The target was a bacterial GIY-YIG nuclease family protein, or possibly one domain of it.

Target sequence: MEDALRAFEQVAALAGHSLRPGELEVQFLAAPHQPPTALPSGRMAVYCFGFGDEWLKIGKAGPKSGPRFTSHHYNTSAPSTLAKSLIADSRMGSVADFRPERAGDWIRQRTHRVNLLLPSRRDGTLLALLEAFLHARFKPRYEGH

Starting minibinder: SAEEKKKKLKKLQKLMREVYEELKKYYDRKFNSGDEDDDDEEDPEDREEEKKAFKKLMDDFFKIFNKNIKKEFKKIEESESSSDDDDQ

Predicted complex (target, then binder):
């Protein structure tokens, strides 16, 4: 992750979107973890779900998209959630502690999470650039099904 | 060294090309799928304005990056040529 963020700063600067020191906040949630309770006020985020050495899902939440940051990916109530992707993935059948009916619990227990927070007063194009950069760099298992 | 600097710039170029392809995929999902992005962004503009802004982002991002990285390559080439004028 650190090498990826250093490269992102270089790409962003060359594209006219330089970051100030401390503008990008990194939060690491080791497995087991609880979903964040809120997207902090005045912030927008890119979030990454990892399992072992693999990234499963990388998404973003604008300042009004709190549920995408907090609860969305741990349940099946909306399209394109991490939980839905795991349930639909036949490879999860070989994971001993995975149960489709408890996908949300599995995400809490077995995934780690990185949150990348930016001030929401920055251009939303910077958030989209960060998300796209990480997709290109890490190629997460689930993307836009 | 000049070779190391060129190598780093070439890596950034390749990465930028991959980023551009991911931005294209994101645009296609957001514009053509409809269901993929449940983002209710606070932007005061409607979805058509957002599509235009994102297309402009893609075009400007690539254009600015290519312009600036050309400048960086040129600096390296000039440094190589003029590192010692006595040395042909």

Every structure and binding outcome here was computed from predicted complexes, and none was measured.

The first mutant was I64N, in the binder's second helix, where the isoleucine rested against the target's A15. What happened to predicted binding was that it stayed put. Asparagine touched the same alanine, suggesting that this contact did not need a hydrophobic side chain. The starting sequence remained the best design so far.

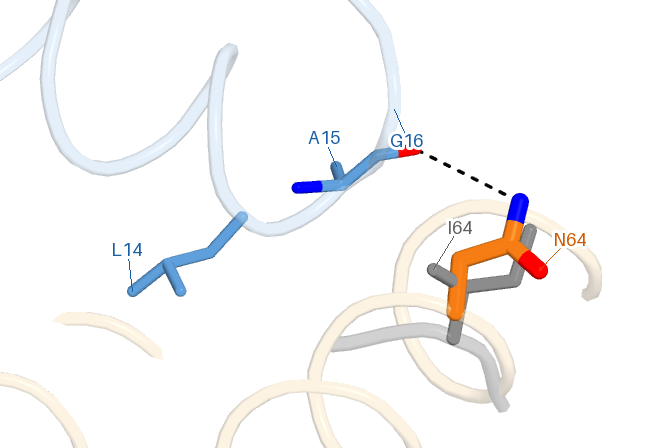
I64N near the target's L14, A15 and G16, with the old side chain in gray, the new one in orange and target residues in blue. Each close-up shows one of several predicted models, with close polar atoms joined by dashes; the text counts only contacts that most of the models share.

Next came L15K+L57I. L15, in the binder's first helix, lay against the target's F133, and L57, in the second, against its T125. In this model, the pair appeared to leave the binder worse at binding, and it was dropped. The complex could not be placed reliably, so the new contacts were unknown. A charge beside an aromatic ring may have been costly, though the branched isoleucine could also have contributed.

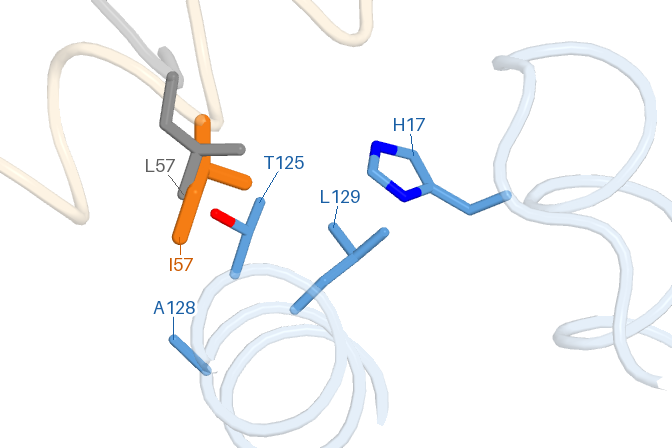
L57I with the target's H17, T125, A128 and L129.

L12W+E18W changed the first helix, where L12 touched the target's Q10 and E18 formed a salt bridge with its K139. The mutant weakened predicted binding and was set aside. Again, no dependable arrangement emerged. Crowding by the tryptophans and removal of the ion pair were both possible causes.

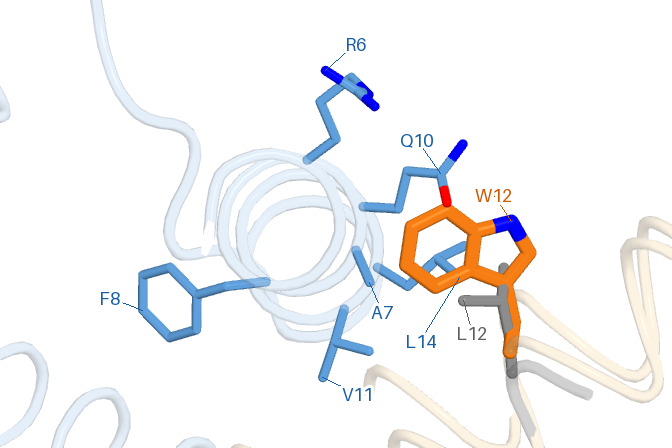
L12W, laid onto the earlier design's pose, near the target's A7, Q10, V11 and L14.

Then came L57S alone, replacing the leucine against the target's T125. Predicted binding went up, making this the best design so far. Serine kept that contact, while the binder's L23 reached the target's L129, R29 reached H145, and the backbone of D39 hydrogen-bonded to S65. A small polar side chain probably suited the spot beside the target's T125 and D123, and may have let the helices settle differently.

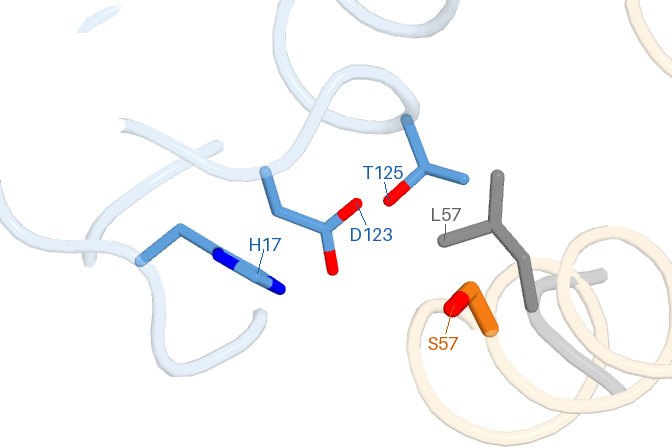
L57S with the target's H17, D123 and T125.

On that background, D38S+I64N changed a loop aspartate that grazed the target's S65 and R68, along with the isoleucine on its A15. In the model, the binder appeared no better or worse at binding, and neither mutation was kept. N64 still met the alanine, S38 had no lasting contact, and the binder's D39 lost its backbone hydrogen bond. These loop contacts apparently contributed little.

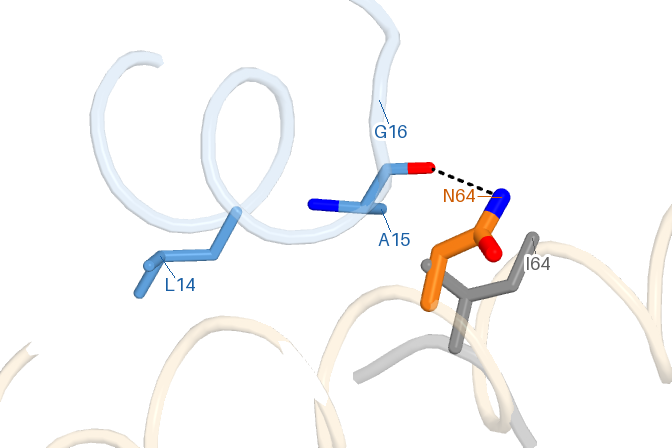
I64N with the target's L14, A15 and G16.

In D37Y+F65L, the loop residue D37 had only brushed the target's R68, S80 and H145, whereas F65, in the second helix, covered its V11, L14 and A15. The pair left predicted binding unchanged and was not adopted. Y37 found no stable partner. L65 still touched V11 and L14, while the binder's L12 and M16 picked up the target's V11 and F133, respectively. A smaller hydrophobic residue seemed adequate here, perhaps with help from those neighbors.

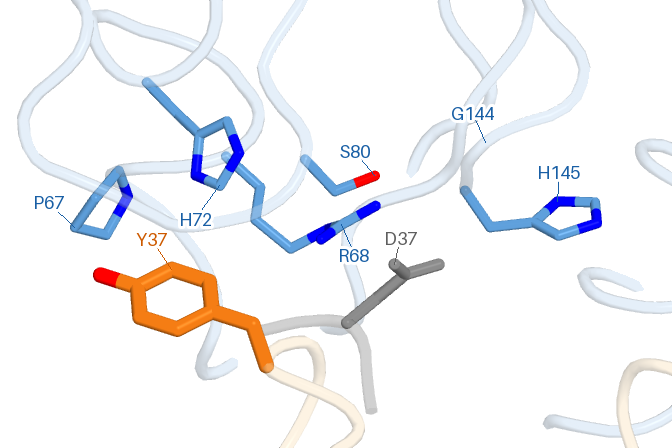
D37Y near the target's R68, H72, S80 and H145.

L15M+F61M altered both helices. L15 sat against the target's F133 and A136, and F61 against its H17, T125 and L129. What happened to computed binding was that it rose sharply, and this became the best design so far. M15 touched F133 and R137, M61 retained H17 and L129, and the binder's L12 met the target's Q10. The gain came despite losing the binder's E18 salt bridge and D39 hydrogen bond. Flexible methionines may have fitted this largely nonpolar surface more closely, but neither could be credited alone.

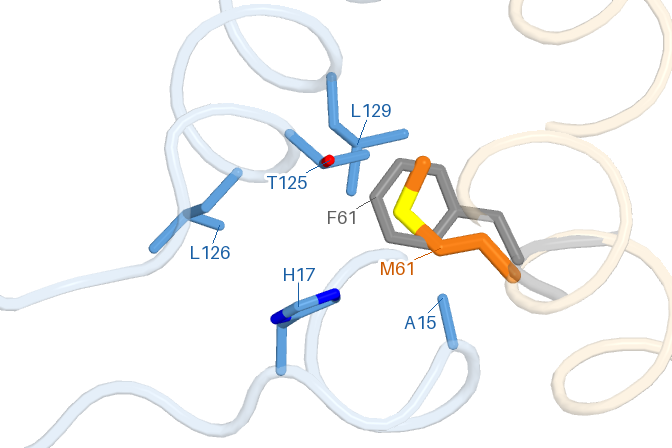
F61M with the target's A15, H17, T125, L126 and L129.

With both methionines in place, E41Q+F65E changed a loop glutamate at the fringe of the target's K64 and the phenylalanine over its V11, L14 and A15. In this model, the pair appeared to leave the binder far worse at binding, and it was discarded. Q41 made no steady contact, E65 kept only L14, and the binder's N68 no longer lay against that leucine. Since leucine had been tolerated at position 65, the likelier cause was putting a charge on a hydrophobic patch.

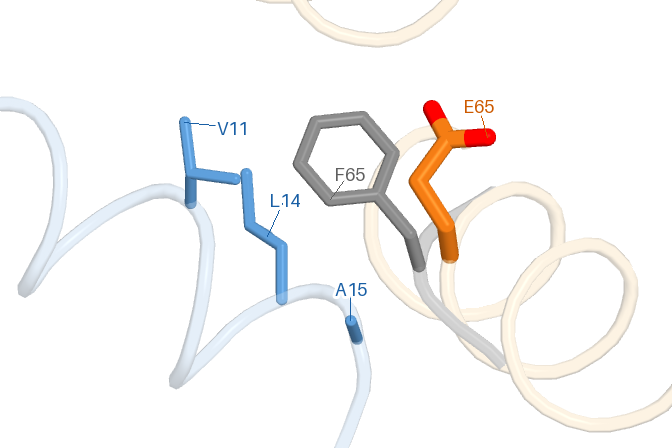
F65E with the target's V11, L14 and A15.

L12Y+K25E replaced the first-helix leucine on the target's Q10 and a lysine just within reach of its E143. It weakened predicted binding and was not kept. Y12 spread across A7, Q10 and V11, but E25 brought a negative charge close to E143. The binder's L23 and F65 also lost the target's L129 and V11, respectively. Repulsion or displacement by the larger ring may have outweighed the additions, which included a salt bridge from the binder's D38 to the target's R68.

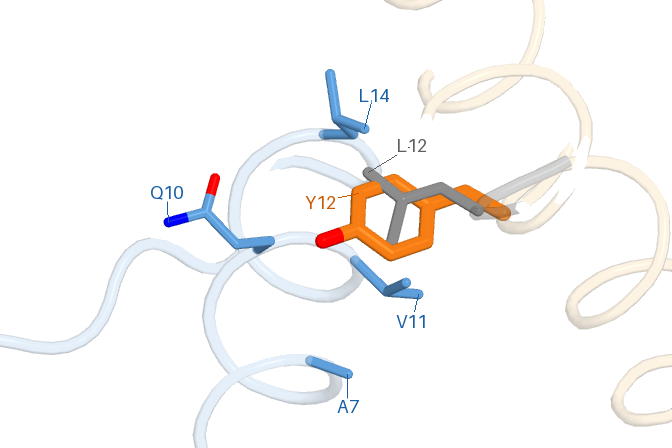
L12Y with the target's A7, Q10, V11 and L14.

M16Q changed a first-helix methionine that only lightly touched the target's V11 and L129. Predicted binding went down steeply, so the methionine stayed. Glutamine held no lasting contact, and the binder's N68 lost its packing against the target's L14. Such light contacts hardly explained so large a loss, but a polar amide may have been poorly accommodated between the target's hydrophobic side chains.

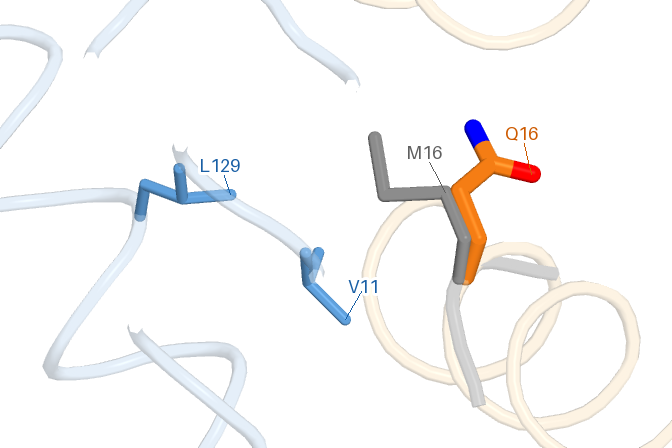
M16Q with the target's V11 and L129.

E22N+Y26A lay further along the first helix. E22 rested on the target's A132, H135 and A136, while Y26 leaned on its K60 and hydrogen-bonded to it. The modelled binder appeared no better or worse at binding, and the best design so far stood. A26 lost touch with the target, but N22 hydrogen-bonded to the backbone of A132, and the binder's E18 regained its salt bridge with the target's K139. Either the tyrosine was dispensable or the new contacts made up for it.

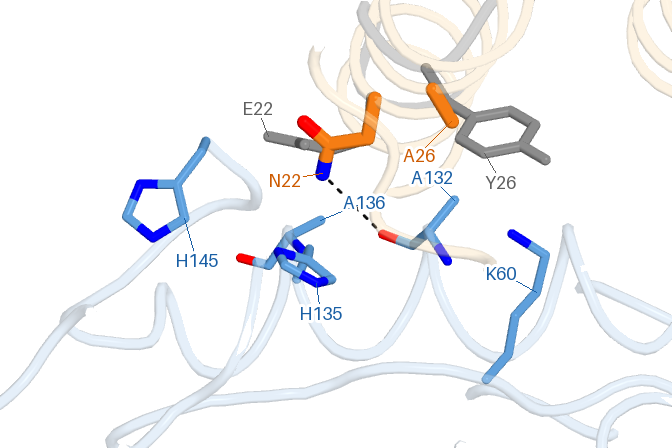
E22N+Y26A with the target's K60, A132, H135, A136 and H145.

I64V shortened the binder's isoleucine on the target's A15. It left predicted binding unchanged and was not carried forward. Valine reached the same alanine, so the extra carbon seemed unnecessary.

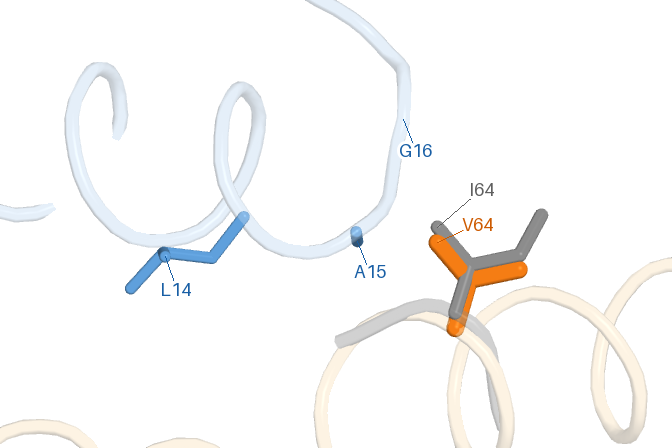
I64V with the target's L14, A15 and G16.

I64T put a hydroxyl group at that same contact with the target's A15. Computed binding again stayed put, and isoleucine was retained. Threonine also touched the alanine. Together with asparagine and valine, it suggested an edge position with little preference between polar and nonpolar residues.

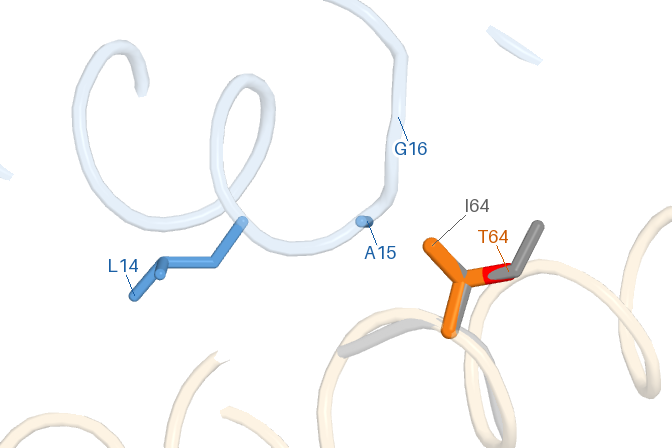
I64T with the target's L14, A15 and G16.

In R29Q+F54T, the first-helix arginine had formed a salt bridge with the target's E143 and lain against H145, while the second-helix phenylalanine rested on its A128. In this model, the pair appeared to leave the binder worse at binding, and it was rejected. Q29 only skimmed H145, and T54 had no steady contact. Losing the charge pair, the aromatic packing or both could have accounted for the decline.

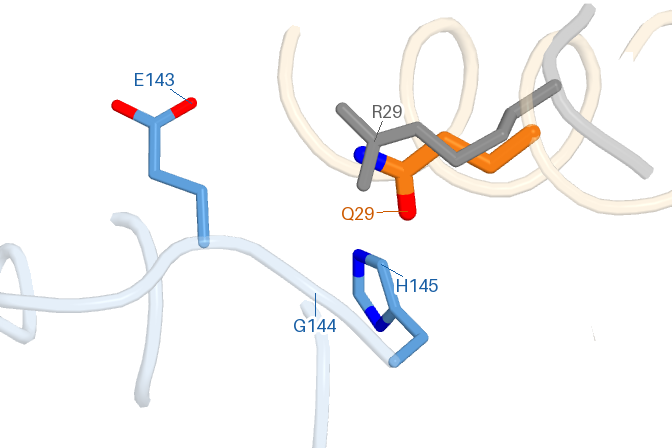
R29Q with the target's E143, G144 and H145.

M16V+F54Y changed the methionine near the target's V11 and L129 and the phenylalanine on its A128. The mutant greatly weakened predicted binding and was dropped. Y54 still touched A128, but V16 made no lasting contact. Taken with M16Q, this suggested that position 16 needed both length and nonpolar character, although the tyrosine's hydroxyl might have carried its own cost.

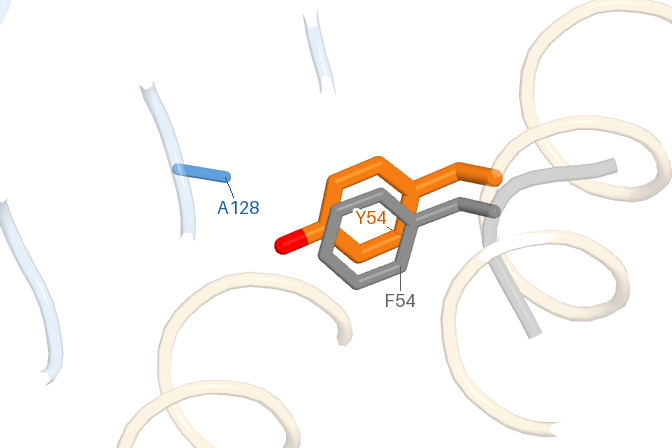
F54Y with the target's A128.

Y26H+I69V replaced the binder's tyrosine on the target's K60 and an isoleucine that grazed its L14. What happened to predicted binding was that it went down, so neither was kept. H26 preserved the hydrogen bond to K60 but not the packing, V69 settled against L14, and the binder's E18 salt bridge returned. These contacts did not readily explain the loss, since the mutant containing Y26A had given up K60 entirely without a net penalty.

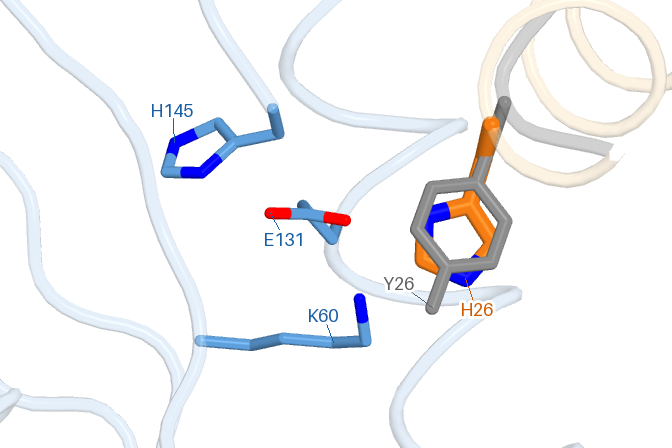
Y26H with the target's K60, E131 and H145.

V19A+D38T changed a first-helix valine against the target's A132 and F133 and the loop aspartate that brushed its R68. In the model, the binder appeared better at binding, and this became the best design so far. A19 kept F133, and T38 remained marginal. The binder's L12 and M16 now both lay against the target's V11, and M15 reached A7. The smaller alanine may have let the first helix sit closer, though its effect was not separated from the loop mutation.

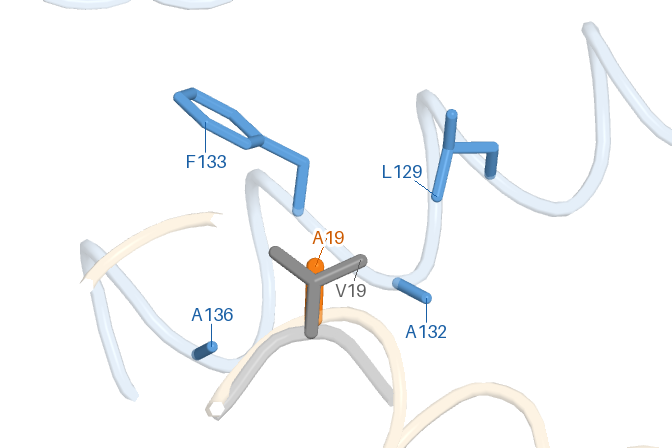
V19A with the target's L129, A132, F133 and A136.

From there, E22N+F54M replaced the glutamate on the target's A132, H135 and A136 and the phenylalanine on its T125 and A128. The pair greatly weakened predicted binding and was discarded. N22 barely reached its neighbors, and M54 only grazed T125. The binder's Y26 lost its packing on the target's K60, and S57 lost a hydrogen bond to its D123. Because E22N had appeared in a neutral mutant, losing the ring at position 54 was the likelier cause, although the background had changed since then.

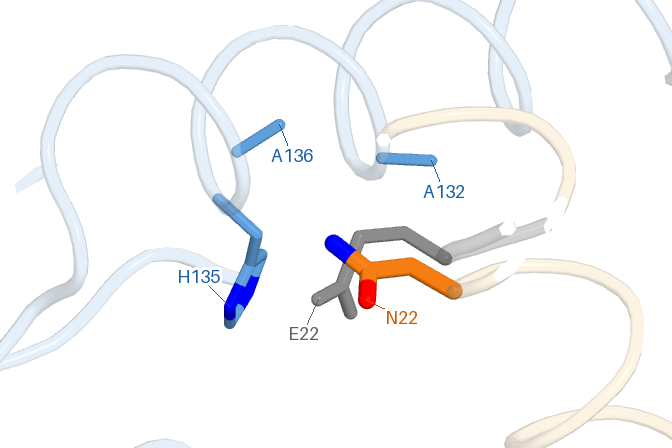
E22N with the target's A132, H135 and A136.

The best design overall carried L15M+V19A+D38T+L57S+F61M. It was predicted to bind far better than the starting sequence, with a confidently modelled interface.

Final sequence: SAEEKKKKLKKLQKMMREAYEELKKYYDRKFNSGDEDTDDEEDPEDREEEKKAFKKSMDDMFKIFNKNIKKEFKKIEESESSSDDDDQ

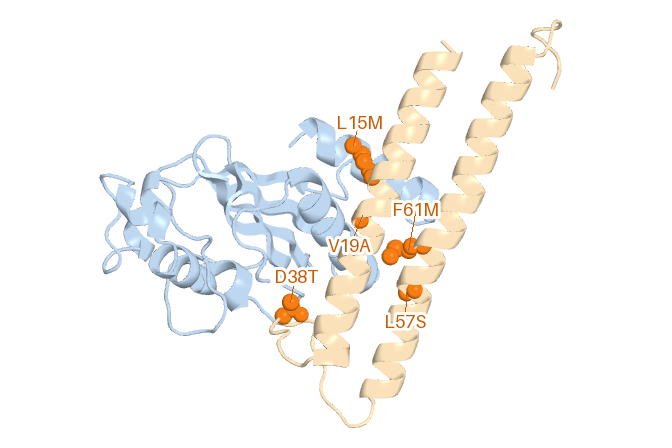
The whole final complex, with the target in pale blue, the binder in pale orange and the side chains that differ from the start as orange spheres.

What the predictions favored for this target was close, mostly nonpolar packing across its V11, L14, A15, L129 and F133. On the binder, that meant methionines at 15 and 61, introduced together, a long nonpolar methionine at 16, and phenylalanine or leucine at 65. Leucines at 12 and 23 completed that surface. Small residues were favored at two places: serine at 57, which ended up hydrogen-bonded to the target's D123 and T125, and, less certainly, alanine at 19 against its F133.

The predictions also favored keeping the binder's F54 over the target's T125 and A128, since every mutant replacing it fared worse, though always alongside another mutation. Around the rim, the binder's E22, Y26, R29 and N68 met the target's H135, K60, H145 and L14, respectively, but their individual worth was unresolved. Position 64 was permissive, and the acidic loop seemed to matter little. The clearest thing to avoid was a polar amide at 16. Paired mutations also argued against charges at 15 or 65, bulky aromatics at 12, and an acidic residue at 25 facing the target's E143.